# Shaping a nanobody against TonB

A protein surface that mixes exposed hydrocarbon with positive charge poses two problems at once. A binder has to shield the nonpolar side chains from water while giving the neighbouring charges either a partner or access to solvent. The target here, the energy transducer TonB from Rhodanobacteraceae, presents such a surface across a helix and nearby loops, and the binder is a 125-residue nanobody (VHH). All structures and binding outcomes below are computed predictions, not measurements.

Target sequence: MSVAATPTPPAPPAAPVDIAPSQDISYNNRQPPRYPISAVRQHQQGTVYLLVLVSPDGSVQDVKVDQSSGYRDLDRAAIEAARKWKFNPGSQDGKPVGGWVKVPVQFKLSDLGF

Starting nanobody: EVQLVESGGGLVQPGGSLRLSCAASGVDLSGSDAGWFRQAPGKGREFVATHEWSGGEWRTNYADSVKGRFTISRDNAGNSVYLQMNSLRAEDTAVYYCLFDKKFGDPDNPAGNYWGQGTQVTVSS

The predicted pose of the binder on its target:
Amino acid sequence: MSVAATPTPPAPPAAPVDIAPSQDISYNNRQPPRYPISAVRQHQQGTVYLLVLVSPDGSVQDVKVDQSSGYRDLDRAAIEAARKWKFNPGSQDGKPVGGWVKVPVQFKLSDLGF
Amino acid sequence: EVQLVESGGGLVQPGGSLRLSCAASGVDLSGSDAGWFRQAPGKGREFVATHEWSGGEWRTNYADSVKGRFTISRDNAGNSVYLQMNSLRAEDTAVYYCLFDKKFGDPDNPAGNYWGQGTQVTVSS
Repeated sequence: MSVAATPTPPAPPAAPVDIAPSQDISYNNRQPPRYPISAVRQHQQGTVYLLVLVSPDGSVQDVKVDQSSGYRDLDRAAIEAARKWKFNPGSQDGKPVGGWVKVPVQFKLSDLGF
Repeated sequence: EVQLVESGGGLVQPGGSLRLSCAASGVDLSGSDAGWFRQAPGKGREFVATHEWSGGEWRTNYADSVKGRFTISRDNAGNSVYLQMNSLRAEDTAVYYCLFDKKFGDPDNPAGNYWGQGTQVTVSS
């Protein structure tokens, strides 16, 4: 069961804290996306917003583009990077659960030393 | 240690020719996309030429300002990229940088972008 941060009416008894899945930022920063040379050539920059489906063990099951950067090559590079990343599973009733994580992937030419 | 070394720059008269080389060591860049970029004094960096694998074949791209004058090429091993610059003009004066784009990256550089440190080209009478 994927856990969403959705309030539940009416007021239930005290429930365990639900924790949403999240990305492992420290690990993922060491696995930056490839900046395609075609995009460097064309001065393409932007942010791709991905939806990443995380398994209960933290592995990536699926990656979808939620919001395109406007550039196909950047969107594809973002997907490729996300498939190599690590995620923390969520938690429901003390047990690991999977779910979707929204991940921004930013492409800036200044990161390449321009 | 990974190094990209550009060479072949220098001072040349208008109408002259130069051949730039960019050689990689400490990493295998055969099969990577490759290209040349330049930065003139007081200007932003701009694309010059690329050699890219696309649609099942190697393709070359050139900036409009250099078409017909510059030619990008690779050695057979693919670890070096060259730029033959003919009919040089004053506006070609710039620092020229090579770039390799290794699509699968390496453990020490997972992004797989390898930039040279640059070589100066000066076209002056």

Numbering runs sequentially along each chain rather than by an antibody scheme, and every mutation is in the binder.

In the starting model, target Ile37 lies among binder Asp33, Phe37, Thr50, Glu52, Leu99 and Asp101. Beside it, target Arg34 forms a salt bridge with binder Asp101, and target Arg41 with binder Glu52. Each candidate is made from and compared with the current lead, initially this starting design.

## The acidic rim around target Ile37

Due to E52D and K103V, the predicted interaction is undermined. In the current lead, Glu52 of CDR2 touches target Ile37 and Ser38 and pairs with Arg41, while Lys103 of CDR3 lies against target Arg34. The candidate cannot be placed reliably on the target. Aspartate keeps the charge but is one methylene shorter, so it may fall short of the arginine, although the valine could also be responsible.

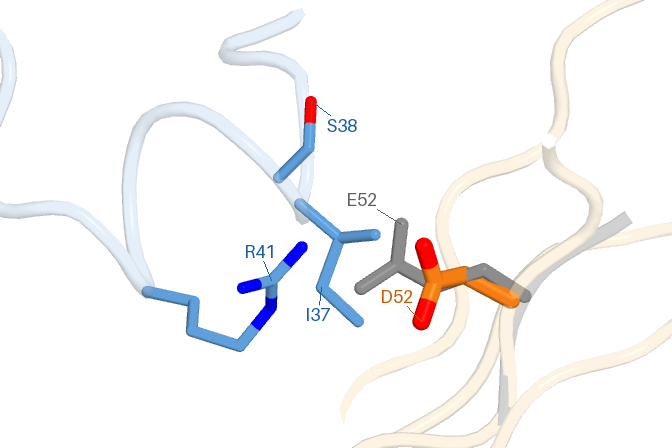
E52D is shown beside target Ile37, Ser38 and Arg41, with the old side chain in gray, the new one in orange and the target residues in blue. Dashes in these pictures mark polar contacts in a single prediction; a bond that most other predictions lack is treated as absent in the text.

Against the current lead, the D33M variant loses heavily on predicted affinity. Binder Asp33, in CDR1, rests against target Ile37, and with methionine there the model finds no dependable binding position. A nonpolar side chain seems a natural partner for isoleucine, but this one may be too long for the space.

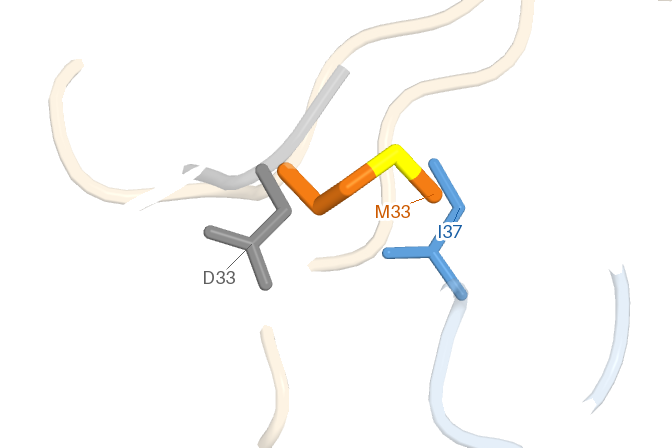
D33M is overlaid on the earlier design's pose, next to target Ile37.

The expected effect on affinity of G35L, E52H, D101M and P110L is severely detrimental. In the current lead, Gly35 only grazes target Ile37, Pro110 meets target Gln31, and Glu52 and Asp101 hold the target arginines. The candidate's placement is uncertain. Removing both acidic partners is a plausible cause, though no mutation is tested alone.

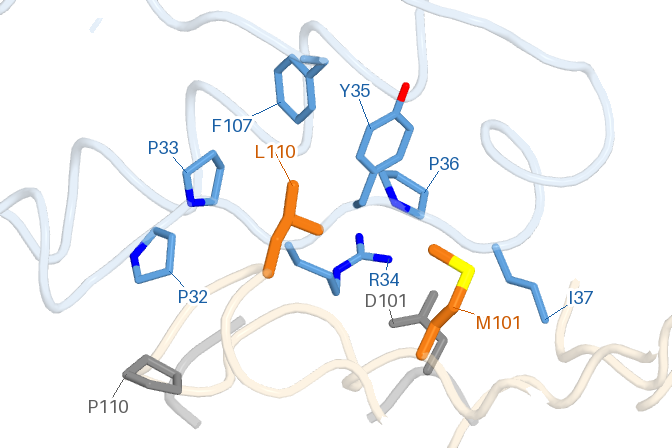
D101M and P110L are overlaid on the earlier pose, with target Pro32, Pro33, Arg34, Tyr35, Pro36, Ile37 and Phe107.

## The floor beneath target Ile37

For the A34L, T50I, L99P and K103A variant, the computed affinity declines. Binder Thr50 and Leu99 support target Ile37, which binder Ala34 just brushes. Thr50 also meets target Arg41, and binder Lys103 meets target Arg34. No trustworthy complex emerges after the change. The larger residues may crowd the site, and proline, which lacks a backbone NH, may disturb the strand entering CDR3.

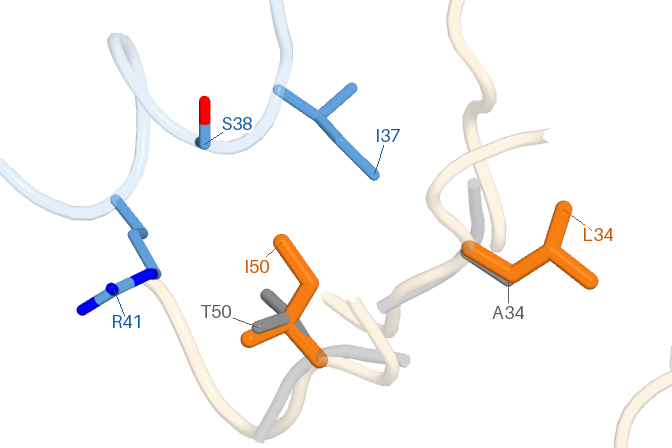
T50I and A34L are shown with target Ile37, Ser38 and Arg41.

The G35A, L99E, D101P and A111P variant is predicted to leave the nanobody far less able to bind. Binder Gly35 and Ala111 make only glancing contacts, but Leu99 touches target Ile37, and binder Asp101 both pairs with target Arg34 and hydrogen-bonds to the Ile37 backbone. The new contacts cannot be read with confidence. Proline can supply neither of the aspartate's polar interactions, and glutamate probably puts a charge against hydrocarbon.

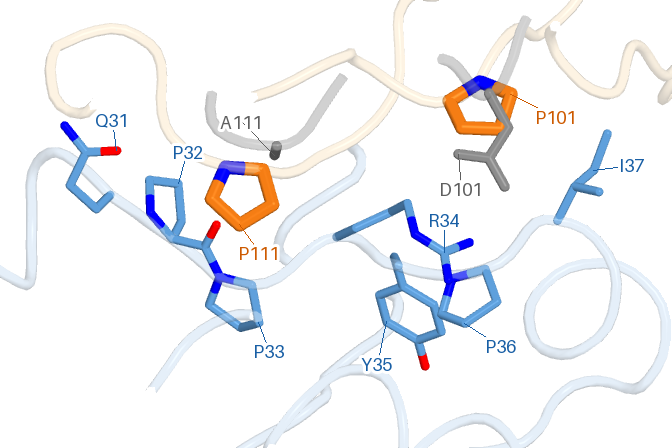
D101P and A111P are overlaid on the earlier pose, along the target stretch from Gln31 to Ile37.

Introduced into the current lead, D33E and T50V produce a large loss in modelled binding. Both original residues touch target Ile37, with Thr50 also reaching target Arg41, and their replacements yield no reliable complex. The mutations look conservative, since one adds a methylene and the other trades a hydroxyl for a methyl. Length at binder position 33, polarity at position 50, or both may therefore matter.

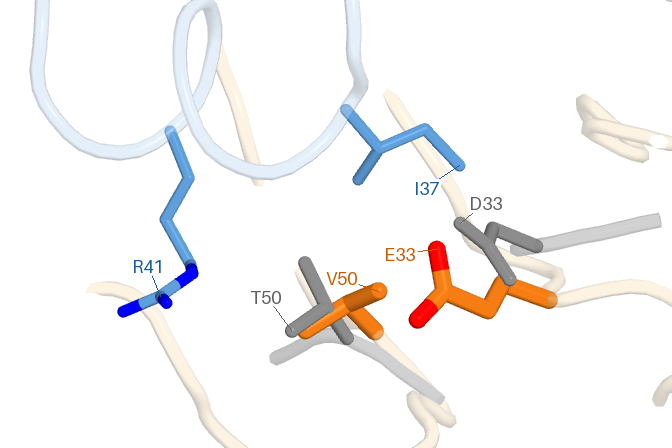
T50V and D33E are shown with target Ile37 and Arg41.

Due to S32A and L99M, the predicted interaction is reinforced. Binder position 32 has no lasting target contact as serine or alanine, while Met99 touches target Ile37 as leucine does. The flexible, unbranched methionine may fit the isoleucine more closely, though an indirect contribution from the alanine is possible. This candidate becomes the current lead.

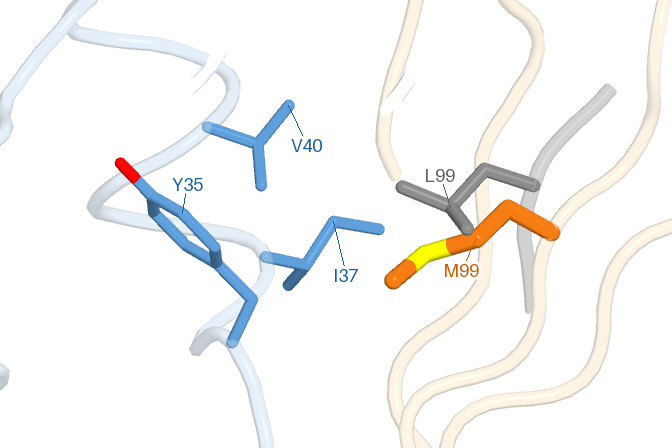
L99M is shown with target Tyr35, Ile37 and Val40.

Against the current lead, the T50N and D101E variant loses by a wide margin on computed affinity. Binder Thr50 adjoins target Ile37, and binder Asp101 touches target Arg34, Pro36 and Ile37 while making its salt bridge and hydrogen bond. The candidate has no well-defined position on the target. Glutamate retains the carboxylate those bonds need, so the bulkier amide at position 50 is a possible cause, but this pair cannot separate the two mutations.

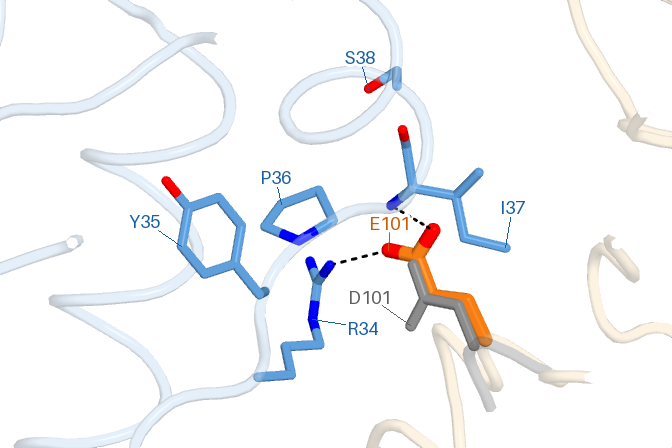
D101E is shown with target Arg34, Tyr35, Pro36, Ile37 and Ser38.

## The CDR loops and the edge of the interface

From G35V and P110S, essentially no effect on affinity is expected. Binder Val35 rests against target Ile37, which glycine hardly reaches, while Ser110 gives up the proline's contact with target Gln31 and its backbone hydrogen bond to target Lys84. Binder Arg45 gains contact with target Gly113, but binder Phe37, Glu52 and Ala111 lose touch with target Ile37, Ser38 and Pro32, respectively. The gains and losses may cancel, and neither mutation is kept.

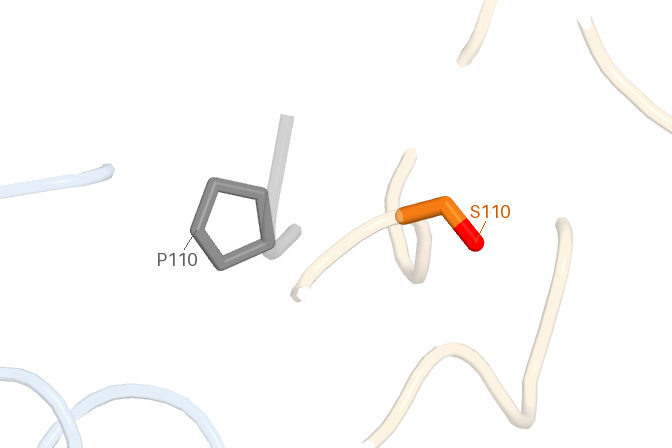
P110S is shown with the old binder overlaid on the new pose and no target residue near enough to draw.

For the E57R variant, the predicted affinity improves. Neither glutamate nor arginine at this CDR2 position makes a persistent target contact, and the backbone hydrogen bond from binder Pro110 to target Lys84 disappears. The contacts do not explain why the charge reversal helps. E57R joins the current lead.

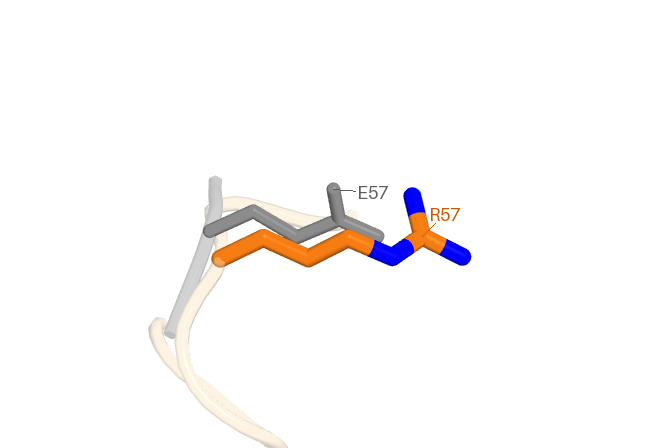
E57R is shown with no target residue close enough to draw.

The F104N and N113K variant is expected to leave the nanobody much less able to bind. Binder Phe104 has no steady partner on the target, whereas Asn113 lies against target Arg34 and Tyr35 and hydrogen-bonds to the Tyr35 backbone. The model cannot settle on a complex. Lysine probably fails to reproduce the short amide's bond and brings a positive charge near the arginine, though losing the phenylalanine could also reshape CDR3.

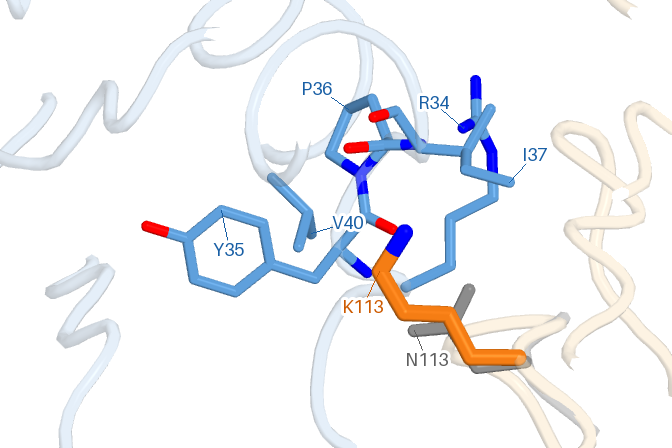
N113K is overlaid on the earlier pose, with target Arg34, Tyr35, Pro36, Ile37 and Val40.

Introduced into the current lead, A34S, T50I, P107A and N113W produce a steep loss in predicted binding. Binder Ala34 skims target Ile37, Thr50 sits against it, and binder Pro107 makes no regular contact. Binder Asn113 supplies the hydrogen bond to target Tyr35. With no reliable complex to inspect, plausible causes are a bulky indole replacing that amide and a larger, nonpolar residue at position 50.

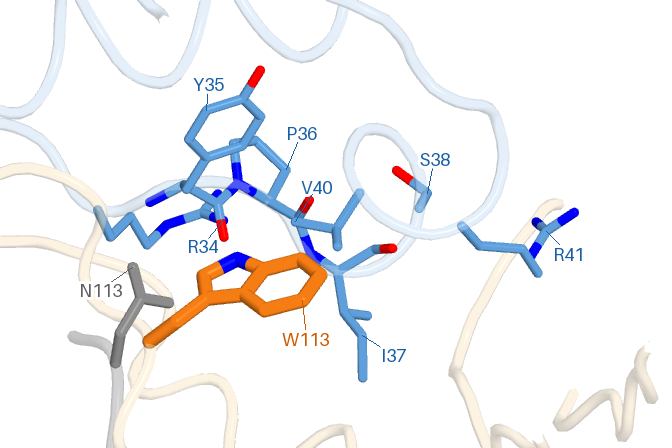
N113W is overlaid on the earlier pose, with target Arg34 through Ser38, Val40 and Arg41.

## The binder face between target Arg34 and Arg41

Due to T50S, D101E, F104L and P107L, the modelled interaction is reinforced. Binder Glu101 preserves the aspartate's contacts, including the salt bridge to target Arg34 and the hydrogen bond to the Ile37 backbone. Binder Ser50 only brushes target Ile37 and Arg41, and binder Asp33 and Phe37 no longer rest on Ile37. Positions 104 and 107 have no steady target contact before or after.

These contacts do not account for the gain, and no single mutation can take the credit. Glutamate is evidently tolerated at position 101 here, which points toward T50N as the trouble in the earlier pairing. All four mutations pass into the current lead.

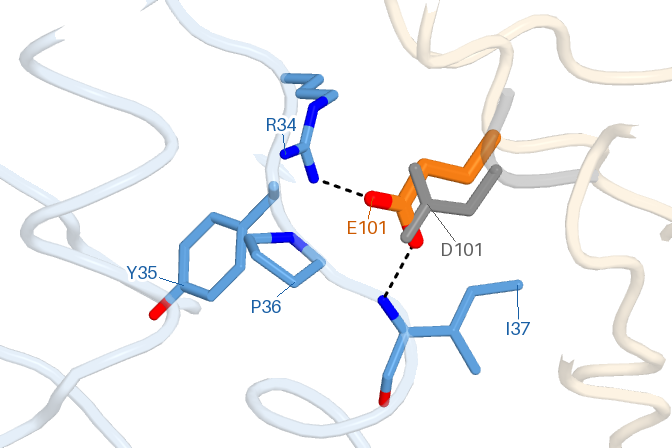
D101E is shown with target Arg34, Tyr35, Pro36 and Ile37.

Against the current lead, the G35Y, S50D, M99L and K102N variant loses badly on predicted affinity. Binder Met99 lies on target Ile37, binder Gly35 and Ser50 scarcely reach it, and binder Lys102 grazes target Arg34. The candidate's binding position is unresolved. A tyrosine ring may not fit where glycine stands, and Asp50 would add an acid close to binder Glu52.

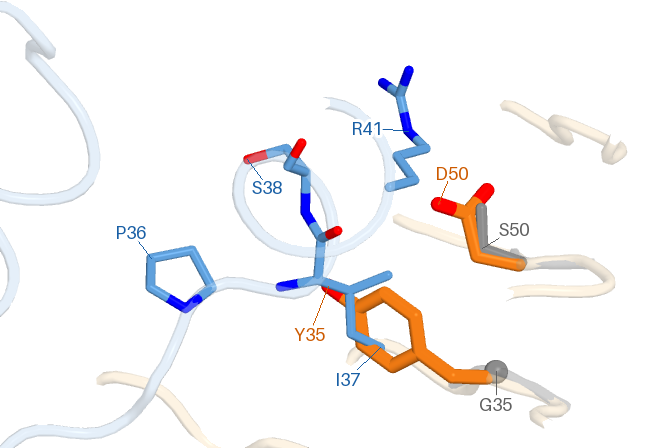
S50D and G35Y are overlaid on the earlier pose, with target Pro36, Ile37, Ser38 and Arg41.

The computed effect on affinity of S50M, M99L, E101F and K103T is strongly detrimental. The first two change neighbours of target Ile37, the last two change partners of target Arg34, and no credible complex results. Phenylalanine cannot form the salt bridge or side-chain hydrogen bond of binder Glu101, which probably contributes, as may the added bulk at position 50.

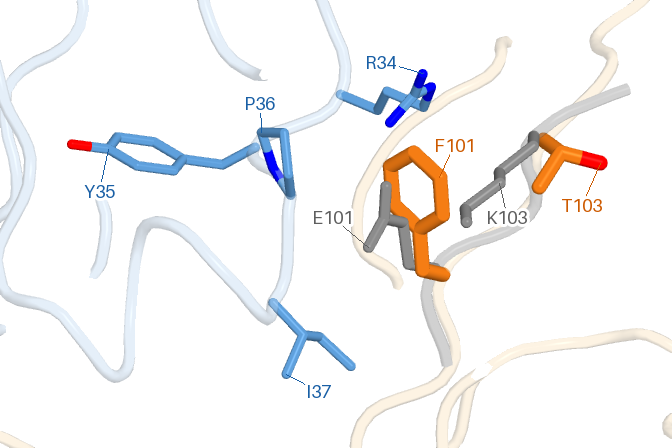
E101F and K103T are overlaid on the earlier pose, with target Arg34, Tyr35, Pro36 and Ile37.

For the G35I variant, the predicted affinity declines. Where glycine barely reaches target Ile37, binder Ile35 presses on both target Ile37 and Val40. Binder Asp33, Arg45 and Trp115 gain contact with target Ile37, Gly113 and Leu112, respectively, but binder Phe37 loses target Val40. The isoleucine may shift the target helix away from that aromatic ring, so added contacts need not mean a better fit.

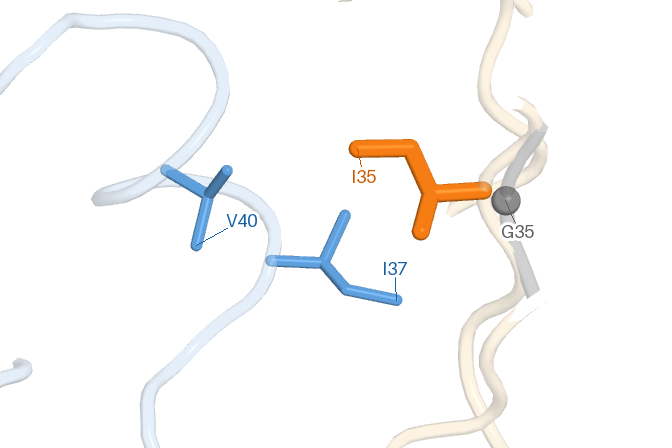
G35I is shown with target Ile37 and Val40.

The A34V and S50E variant is predicted to leave the nanobody far less able to bind. Binder Ala34 and Ser50 lightly touch target Ile37, with the serine also near target Arg41, and the candidate cannot be positioned with confidence. Although glutamate could in principle pair with that arginine, it may be too large here or be repelled by binder Glu52. The valine may also disturb CDR1.

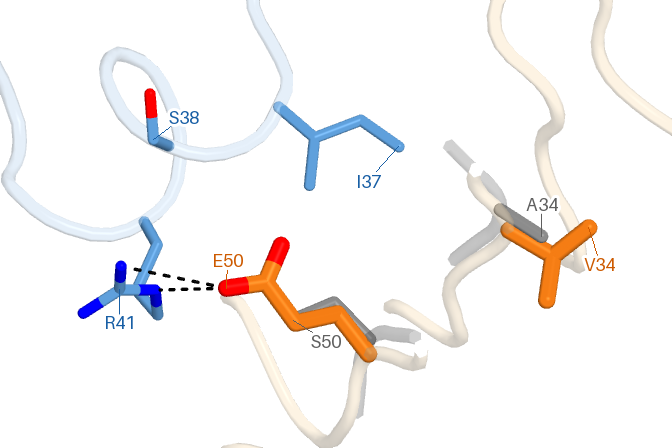
S50E and A34V are shown with target Ile37, Ser38 and Arg41.

## The whole interface

The best design overall carries S32A, T50S, E57R, L99M, D101E, F104L and P107L. It is predicted to bind far better than the starting nanobody, and its interface is modelled with confidence.

Final nanobody: EVQLVESGGGLVQPGGSLRLSCAASGVDLSGADAGWFRQAPGKGREFVASHEWSGGRWRTNYADSVKGRFTISRDNAGNSVYLQMNSLRAEDTAVYYCMFEKKLGDLDNPAGNYWGQGTQVTVSS

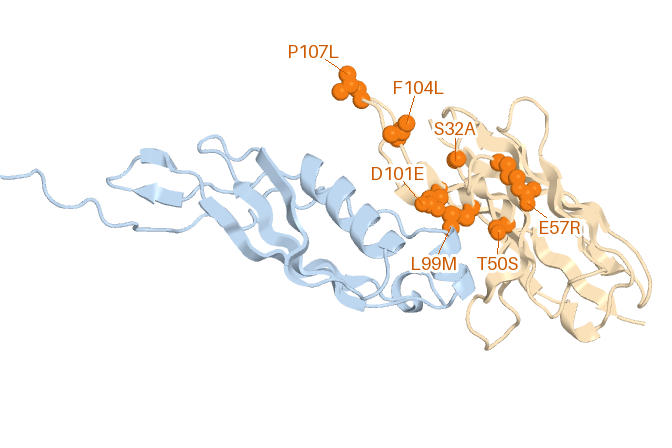
The final complex is shown with the target in pale blue, the binder in pale orange and the side chains that differ from the start as orange spheres.

The predictions favor a nonpolar centre flanked by acids. Binder Met99 meets target Ile37, and binder Phe37 covers target Val40 and Phe114. Binder Glu52 pairs with target Arg41, backed by binder Phe47 and Asn61. A carboxylate at binder position 101 engages both target Arg34 and the Ile37 backbone, with binder Lys103 alongside the arginine. Further hydrogen bonds to the target backbone run from binder Asn113 to Tyr35, and from binder Arg45 to Leu112 and Gly113.

Around target Ile37, the predictions favor short binder residues: aspartate at position 33, glycine at 35 (with valine tolerated in one pairing), and serine or threonine at 50. They disfavor methionine at 33 and isoleucine at 35, each tested alone. Evidence from combined mutations also argues against bulky, charged or nonpolar residues at 50, shortening or removing the acid at 52, removing the acid at 101, and putting a large or basic side chain at 113.